A tryptophan on a β-strand was the most distinctive residue of this site on a bacterial PadR transcription regulator N-terminal domain-containing protein. Beside the strands lay a helix bearing aromatic and charged side chains. The binder was an antibody Fv. Every structure here was computed, and every change in binding was a prediction rather than a measurement.

Target sequence: MELRGHLDLMLLSSLRQLGSAHGYAIIVALRDGSDGVFDLPEGTVYPALHRLERAGLVNSDWDTSGARRRRVYRLTTDGTAALAAKQREWHAFAHGMRALIAPTASEGLA

Starting design: VH: QITLKESGPTLVKPTQTLTLTCTFSGFSLDEGEVYLSWIRQPPGKALEWLALILGSEYISNNPSLKSRLTVTKDTSKNQVVLTMTNMDPVDTATYYCARFDIGTPDSYWGQGTLVTVSS VL: DIQMTQSPSSLSTSVGDRVTITCRASQGIRNKLAWYQQKPGKAPKLLIMEASFSQSGVASRFSGSGSGTDFTFTISSLQPEDVATYFCQQYLRDPETFGQGTKLEIK

The two are predicted to dock like this:
């Protein structure tokens, strides 16, 4: 499974769906939303979120309203634009791969 | 125990290339939970951020110095190397390497090494 | 680049006094501001991050506040061991930038 080139797309997409979320919620959303396929460790997710924040695609703040302090992440305007661009790249890639590896004649059965 | 130490020449002539090595112990950059920065301080002046390295592949350089800076790492030796070309007397500074944790705002600094650029 | 301007550049005051140092960013940096203490010949020591989040082991007399462009660092009751240079850092955008520092002395 090729995660390396698509981690940013996965994280930005999860934040769009969640609105704002602490890092654990993002990890759970990726795992549950992919039916277990994307079961990523904290050691992979948190560095990527930090990198996205330094790039201006994500913001984070400490949330102290609960019983314990947690860092909450959300998309910026630039992050939303980057997500749209990465979605277009992914759709083009997926379309090309599906066309390349598609079974013959059985497509009409759907 | 986490330690960092800067090593390299302390005197460099104008136009020469500076190579500094940060040797660290007690952690690994491959784990992806920390980043390492190069920061310098001219005598009596503000600190200036030079570069950082995060994980295996992410490097960010100060744009004003980007054409002169290269940062590389050797994880087998626990080293990060700063190379800075075309040195000038204004580059005289104490050079630090520092580790910063992701998720907690802790930092660990080397003692620094003074590099003097002079004829 | 985001310029960080500190005030004052130096300060001389008495043990027990309240010390206030300000830092202004040329653009909004939200709360992505740190405060450091640096003693002569030593590496900087991180005291405060996210404008107001004190590090573990940092004395309670040190505090920070502010957001956006205007930030304040306070020592509530100056102690002899607090003689040092203090400076701010923004880390919202690359390149990270530092204030010029405030040299704190005791009369």
């Amino acid at each position: 499974m090729e995660l390396r080139g698509h981690l940013d797309l996965m994280l930005l997409s999860s934040l769009r769906q969640l609105g704002s979320a602490h890092g654990y919620a993002i990890i759970v959303a990726l795992r549950d939303g992919s039916d277990g396929v994307f079961d990523l460790p904290e050691g992979t997710v948190y560095p990527a979120l930090h990198r996205l924040e330094r790039a201006g695609l994500v913001n984070s703040d400490w949330d102290t309203s609960g019983a314990r302090r947690r860092r909450v992440y959300r998309l910026t305007t630039d992050g939303t634009a980057a997500l749209a661009a990465k979605q277009r790249e992914w759709h083009a890639f997926a379309h090309g791969m599906r066309a390349l590896i598609a079974p013959t004649a059985s497509e009409g059965l759907a | 125990q986490i330690t960092l130490k800067e090593s390299g020449p302390t005197l460099v002539k104008p136009t020469q290339t500076l190579t500094l090595t940060c040797t660290f112990s007690g952690f690994s950059l491959d784990e992806g939970e920390v980043y390492l920065s190069w920061i310098r301080q001219p005598p009596g002046k503000a600190l200036e951020w030079l570069a950082l390295i995060l994980g295996s592949e992410y490097i960010s350089n100060n744009p004003s110095l980007k054409s002169r800076l290269t940062v590389t790492k050797d994880t087998s030796k626990n080293q990060v190397v700063l190379t800075m070309t075309n040195m000038d007397p204004v580059d005289t500074a104490t050079y630090y390497c520092a580790r910063f944790d992701i998720g907690t705002p802790d930092s660990y600094w080397g003692q620094g090494t003074l590099v003097t650029v002079s004829s | 680049d985001i310029q960080m301007t500190q005030s004052p550049s130096s300060l001389s005051t008495s043990v027990g006094d309240r010390v206030t140092i300000t830092c202004r960013a040329s653009q909004g940096i939200r709360n992505k501001l740190a405060w450091y203490q640096q003693k002569p010949g030593k590496a900087p020591k991180l005291l405060i991050m996210e404008a107001s989040f004190s590090q573990s082991g940092v004395a309670s007399r040190f505090s920070g506040s502010g957001s956006g462009t205007d930030f304040t660092f306070t020592i509530s009751s100056l102690q002899p061991e607090d003689v040092a240079t203090y400076f701010c850092q923004q880390y919202l955008r690359d390149p990270e930038t530092f204030g010029q520092g405030t040299k704190l002395e005791i009369k």

Binder residues are marked HC (heavy chain) or LC (light chain), and unmarked residues belong to the target. Numbering is sequential along each chain and follows no antibody scheme.

At the start, the tryptophan, W62, lay against LC E50 and LC F53. On the helix, HC Y35, HC L54 and HC I102 gathered around H50, while LC D94 and LC E96 formed salt bridges with R54. Each variant was made from, and compared with, the best design so far, called the reference.

LC F53→L, in CDR-L2, ranked lower than the starting design. The phenylalanine had rested against W62 and R69. The variant could not be placed reliably on the target, so the value of an aromatic ring here was only an inference.

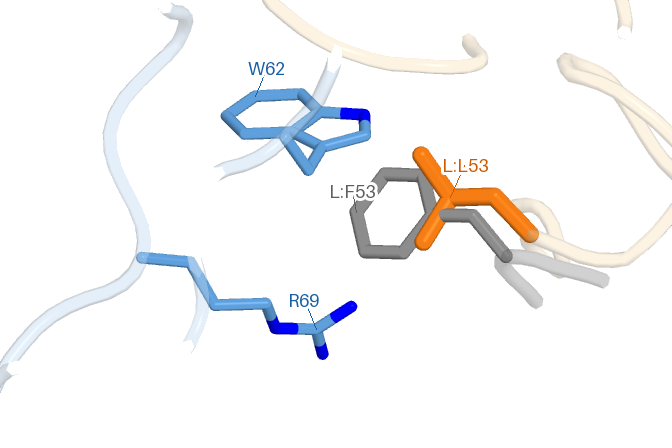
LC F53→L beside W62 and R69, with the old side chain gray, the new one orange and target residues blue. Each close-up shows one of several predicted models, with close polar atoms joined by dashes; the discussion ignores those that don't recur across predictions.

HC I102→Y, in CDR-H3, made the modelled interaction much stronger and became the reference. Where isoleucine had simply touched H50, tyrosine lay against E53 and R71, hydrogen-bonded to E53 and S60, and bonded to R71 through its backbone. Elsewhere, hydrogen bonds appeared from the HC G32 backbone to E42, HC E33 to Y73 and LC R93 to the E53 backbone, while LC K32 lost its salt bridge with E53. A ring with a polar tip probably suited this spot by linking helix and strands.

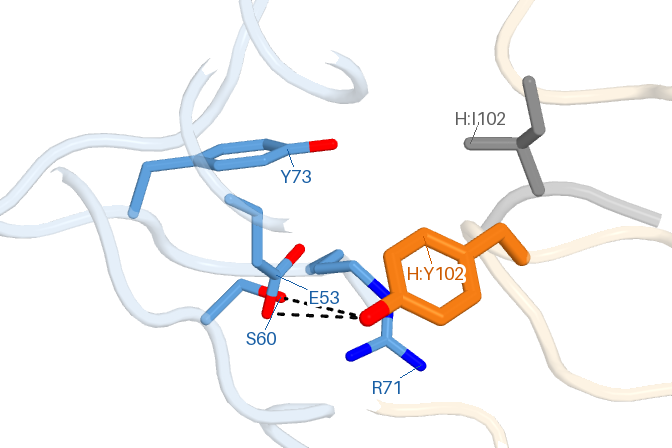
HC I102→Y with E53, S60, R71 and Y73, the old binder laid onto the new pose.

LC L92→K, in CDR-L3, was favored by the calculation and carried forward. Leucine had only grazed E53 and R54, whereas lysine hydrogen-bonded to N59. HC E33 also gained contact with R71, although LC R93 lost its bond to E53 and LC F53 its contact with T64. A long hydrogen-bond donor seemed better matched to this polar surface.

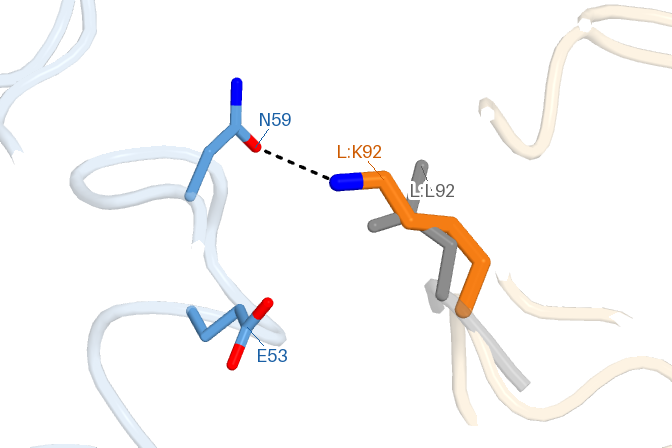
LC L92→K with E53 and N59.

HC S56→N, in CDR-H2, left the ranking about level and was not kept. Serine had no lasting partner, while asparagine settled against G43 and made a backbone-to-backbone hydrogen bond with it. HC E33 lost contact with R71, which may have offset the gain.

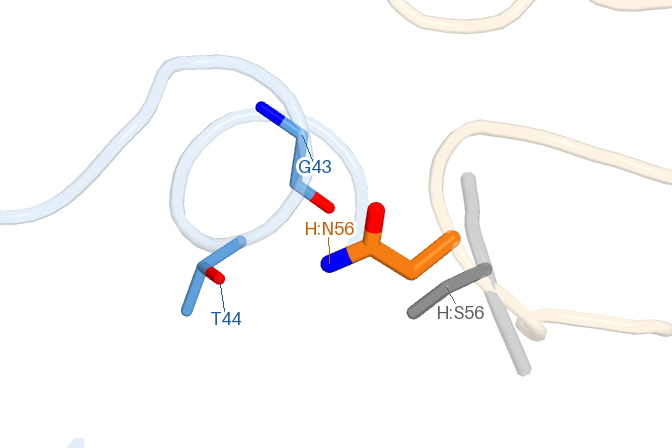
HC S56→N near G43 and T44.

LC F53→E was heavily disfavored by the calculation. Glutamate still touched W62 and added a salt bridge with R69, but contacts shifted elsewhere: HC Y102 traded its hydrogen bond to E53 for one to R54, and HC G32 let go of E42. As with leucine, the likely lesson was that W62 preferred an aromatic neighbor, even over one offering a new charge pair.

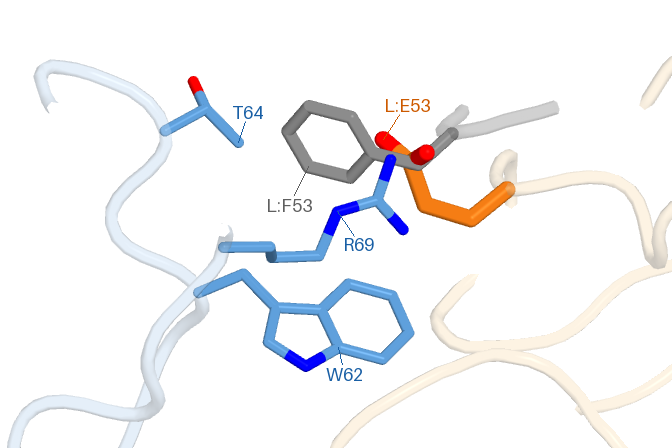
LC F53→E with W62, T64 and R69.

With HC Y102→F, the modelled interaction got weaker. Removing the hydroxyl eliminated the hydrogen bonds to E53 and S60, and the ring moved onto Y46 and H50. The backbone bond to R71 survived, but HC E33 lost R71 and Y73. This suggested that the hydroxyl held the ring in place and helped organize its neighbors.

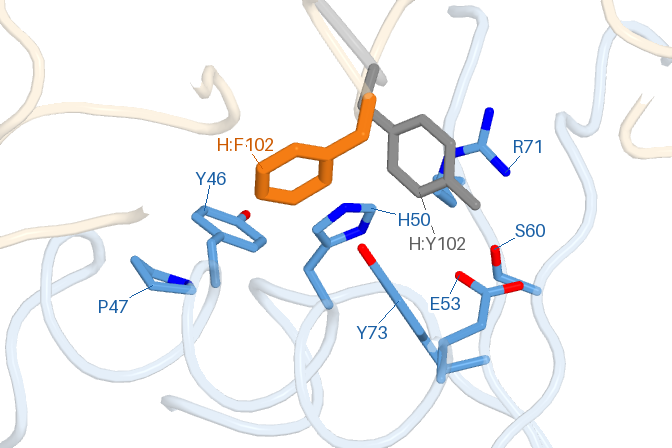
HC Y102→F among Y46, H50, E53, S60 and R71.

HC L54→F, in CDR-H2, ranked higher and became the reference. Phenylalanine preserved leucine's contacts with P47 and H50 and also reached Y46. Around it, HC E57 met P47, HC Y58 met R54 and HC Y102 met H50. The broader, flat side chain apparently covered this ring-rich face of the helix more completely.

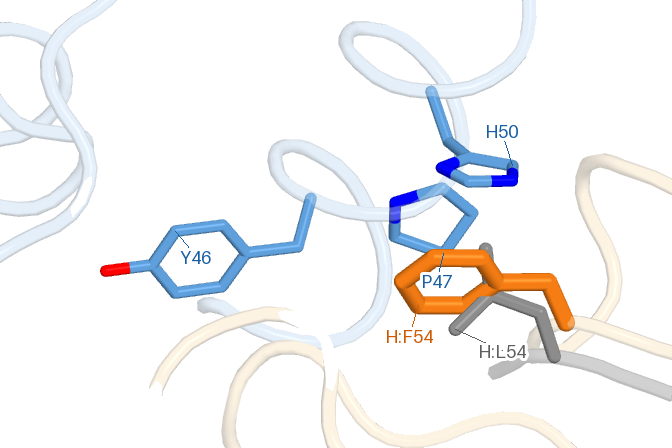
HC L54→F with Y46, P47 and H50.

The calculation disfavored HC P105→L, in CDR-H3. Both residues lay against W62, but the helix contacts just gained by HC E57, HC Y58 and HC Y102 disappeared. Proline restricts the backbone, so it may have maintained a loop shape that seated the heavy chain well.

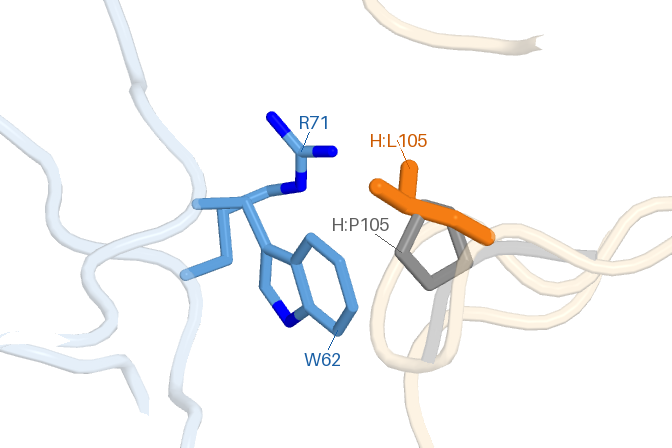
HC P105→L beside W62 and R71.

LC E50→W, in CDR-L2, ranked far lower. Glutamate had touched W62 while forming a salt bridge with R71. No dependable structure emerged for the variant, but tryptophan could not have supplied that charge, and its bulk may have been hard to accommodate.

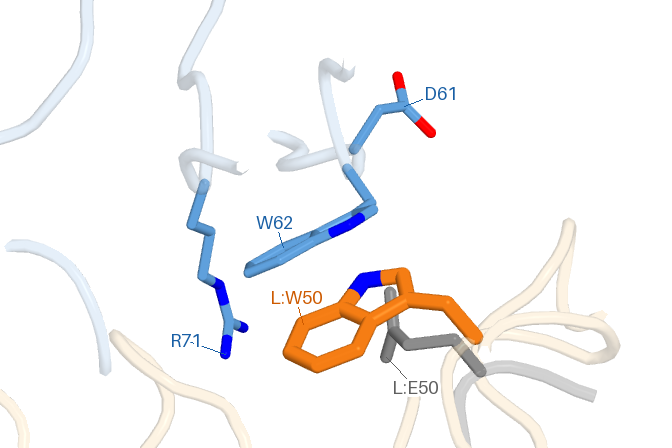
LC E50→W with D61, W62 and R71.

LC D94→R, in CDR-L3, greatly weakened the modelled interaction. Aspartate had lain against R54 in a salt bridge. The variant's placement was too uncertain to read contacts from, though repulsion between the new arginine and R54 was a plausible cause.

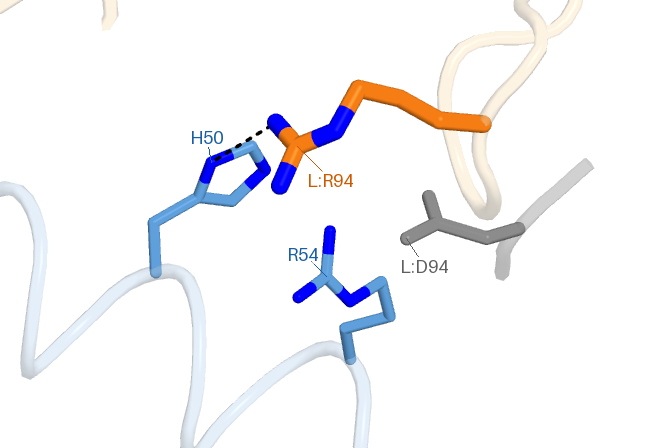
LC D94→R near H50 and R54.

LC R93→Q, next door, made little difference to the ranking, and the reference stood. Arginine had brushed R54, A55 and G56, and glutamine brushed only R54. Some contacts dropped out elsewhere, including the bond from LC K92 to N59, without an evident cost.

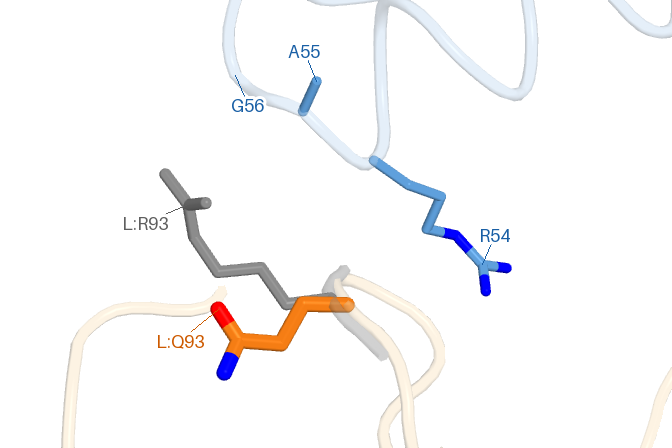
LC R93→Q with R54, A55 and G56.

HC E31→Y, in CDR-H1, was neither favored nor disfavored and was set aside. Both side chains made only glancing contact with E42, and LC K32 lost a salt bridge with D61. The position was probably too peripheral for this change of charge and size to matter.

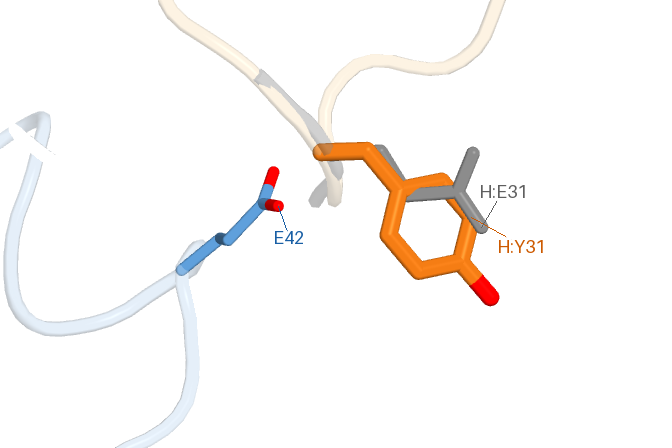
HC E31→Y beside E42.

LC D94→V ranked below the reference. Valine stayed against R54 but could not form the salt bridge, and the backbone bond from HC G103 to W62 was among the losses elsewhere. Together with the arginine variant, this pointed to charge: negative did best opposite R54, neutral worse and positive much worse.

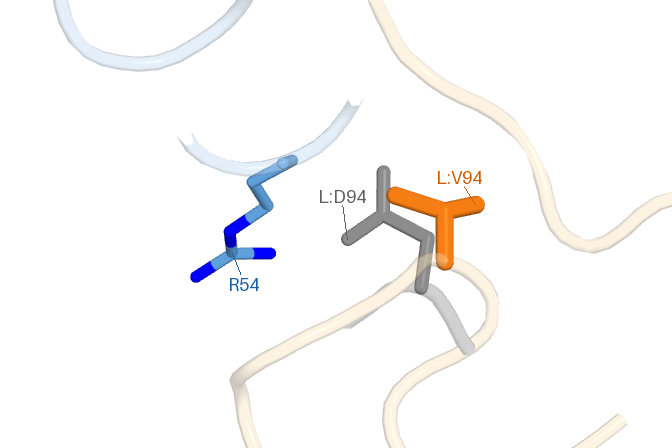
LC D94→V beside R54.

After HC E57→D, in CDR-H2, the modelled interaction was essentially unchanged, and glutamate was retained. The shorter acid only skimmed T44 and P47, where the longer one had rested on P47. That contact seemed to contribute little.

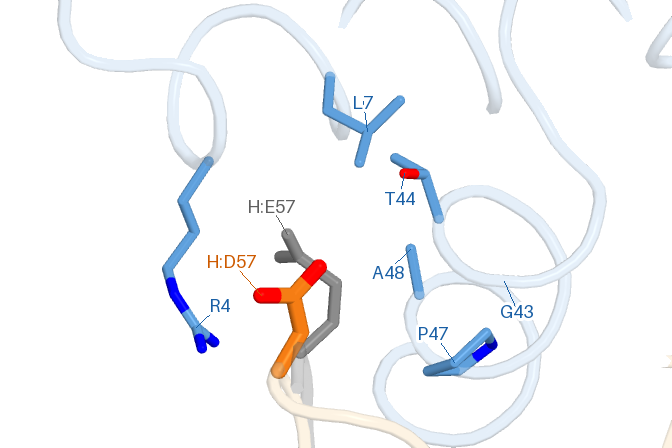
HC E57→D with R4, T44, P47 and nearby target residues.

HC F54→R was disfavored by the calculation. Arginine kept contact with P47 and H50 and added a hydrogen bond to H50, but it did not reach Y46. HC E57 also lost P47, and HC Y58 lost R54. Since leucine had likewise missed Y46, aromatic coverage of the helix appeared to be worth more than the added bond.

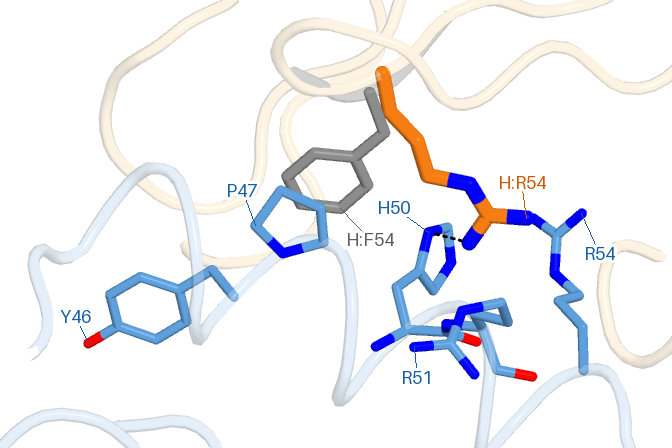
HC F54→R among Y46, P47, H50, R51 and R54.

HC Y102→E ranked about even with the reference, which kept its tyrosine. Glutamate gave up the bonds to E53 and S60 but hydrogen-bonded to H50, and its backbone bonded to W62 as well as R71. LC K32 switched its salt bridge from D61 to E53. Given the poorer showing of phenylalanine and isoleucine, side-chain hydrogen bonding seemed to matter more here than a ring.

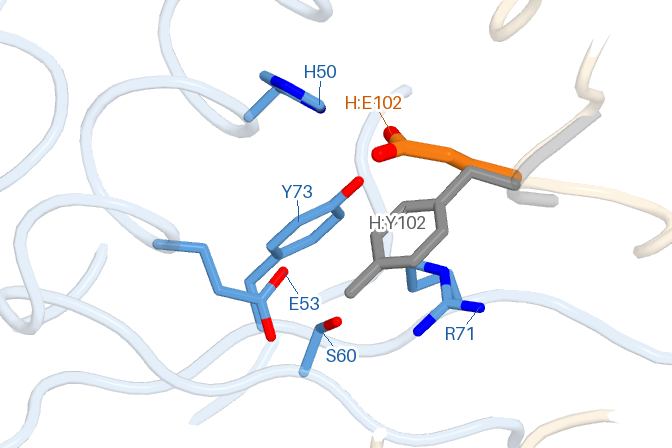
HC Y102→E with H50, E53, S60, R71 and Y73.

With HC Y102→P, the modelled interaction became far weaker. Tyrosine's hydrogen bonds gave way to faint contact with W62 and R71, and HC Y35 lost its bond to R54. Proline has neither a polar side chain nor a backbone NH, which may explain why it lost even the backbone bond to R71 that phenylalanine and glutamate had preserved.

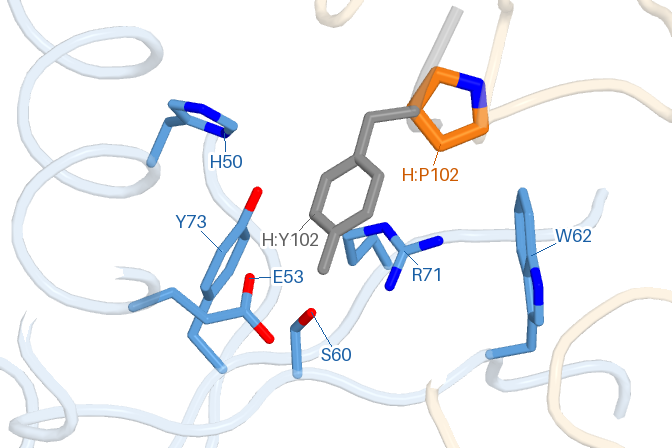
HC Y102→P among H50, E53, S60, W62 and R71.

HC E33→L, in CDR-H1, ranked much lower. Glutamate had lain against Y46 and R71 and hydrogen-bonded to Y73, while leucine kept only Y46. HC G32 also lost its bond to E42, and HC Y102 its bond to S60. The carboxylate probably supported a polar network shared by CDR-H1 and CDR-H3.

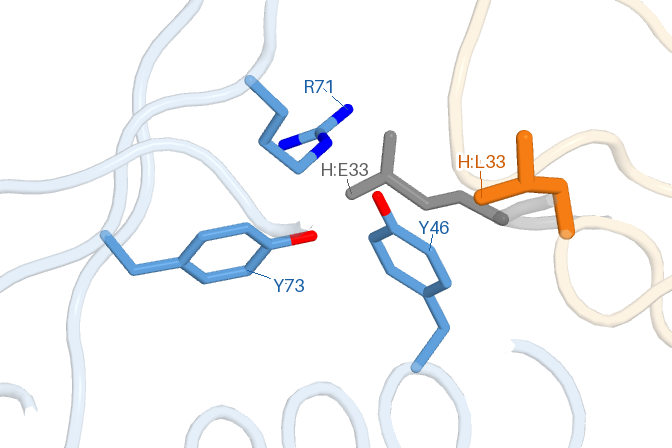
HC E33→L with Y46, R71 and Y73.

The best design overall carried HC I102→Y / LC L92→K / HC L54→F. It ranked far higher than the start, and its interface was predicted with confidence.

Final design: VH: QITLKESGPTLVKPTQTLTLTCTFSGFSLDEGEVYLSWIRQPPGKALEWLALIFGSEYISNNPSLKSRLTVTKDTSKNQVVLTMTNMDPVDTATYYCARFDYGTPDSYWGQGTLVTVSS VL: DIQMTQSPSSLSTSVGDRVTITCRASQGIRNKLAWYQQKPGKAPKLLIMEASFSQSGVASRFSGSGSGTDFTFTISSLQPEDVATYFCQQYKRDPETFGQGTKLEIK

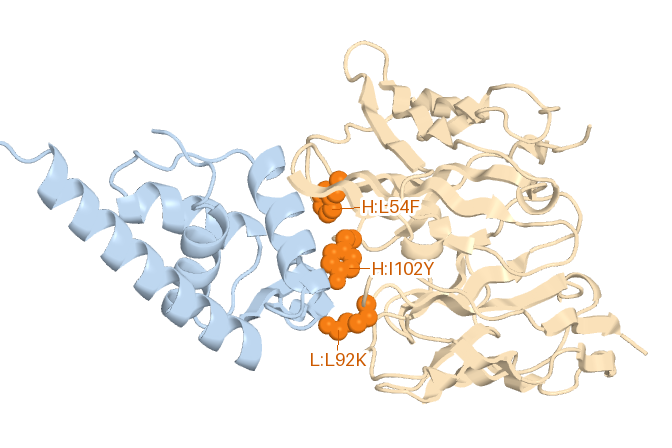
The final complex, with the target pale blue, the binder pale orange and side chains that differ from the start as orange spheres.

The predictions favored a binder that engaged helix and strands together. Between them, HC 102 needed a hydrogen-bonding side chain, with tyrosine and glutamate about equal, and a backbone able to bond to R71. Phenylalanine was preferred at HC 54, against Y46, P47 and H50, and at LC 53, against W62, where HC P105 was also worth keeping. Acids were favored at HC 33 for Y73, LC 50 for R71 and LC 94 for R54, as was lysine at LC 92 for N59. HC 31, HC 56, HC 57 and LC 93 each tolerated the one mutation tried, without benefit. The changes to avoid, by these predictions, were making the key acids hydrophobic or positive, exchanging either phenylalanine for an aliphatic or charged residue, and putting a nonpolar residue, especially proline, at HC 102.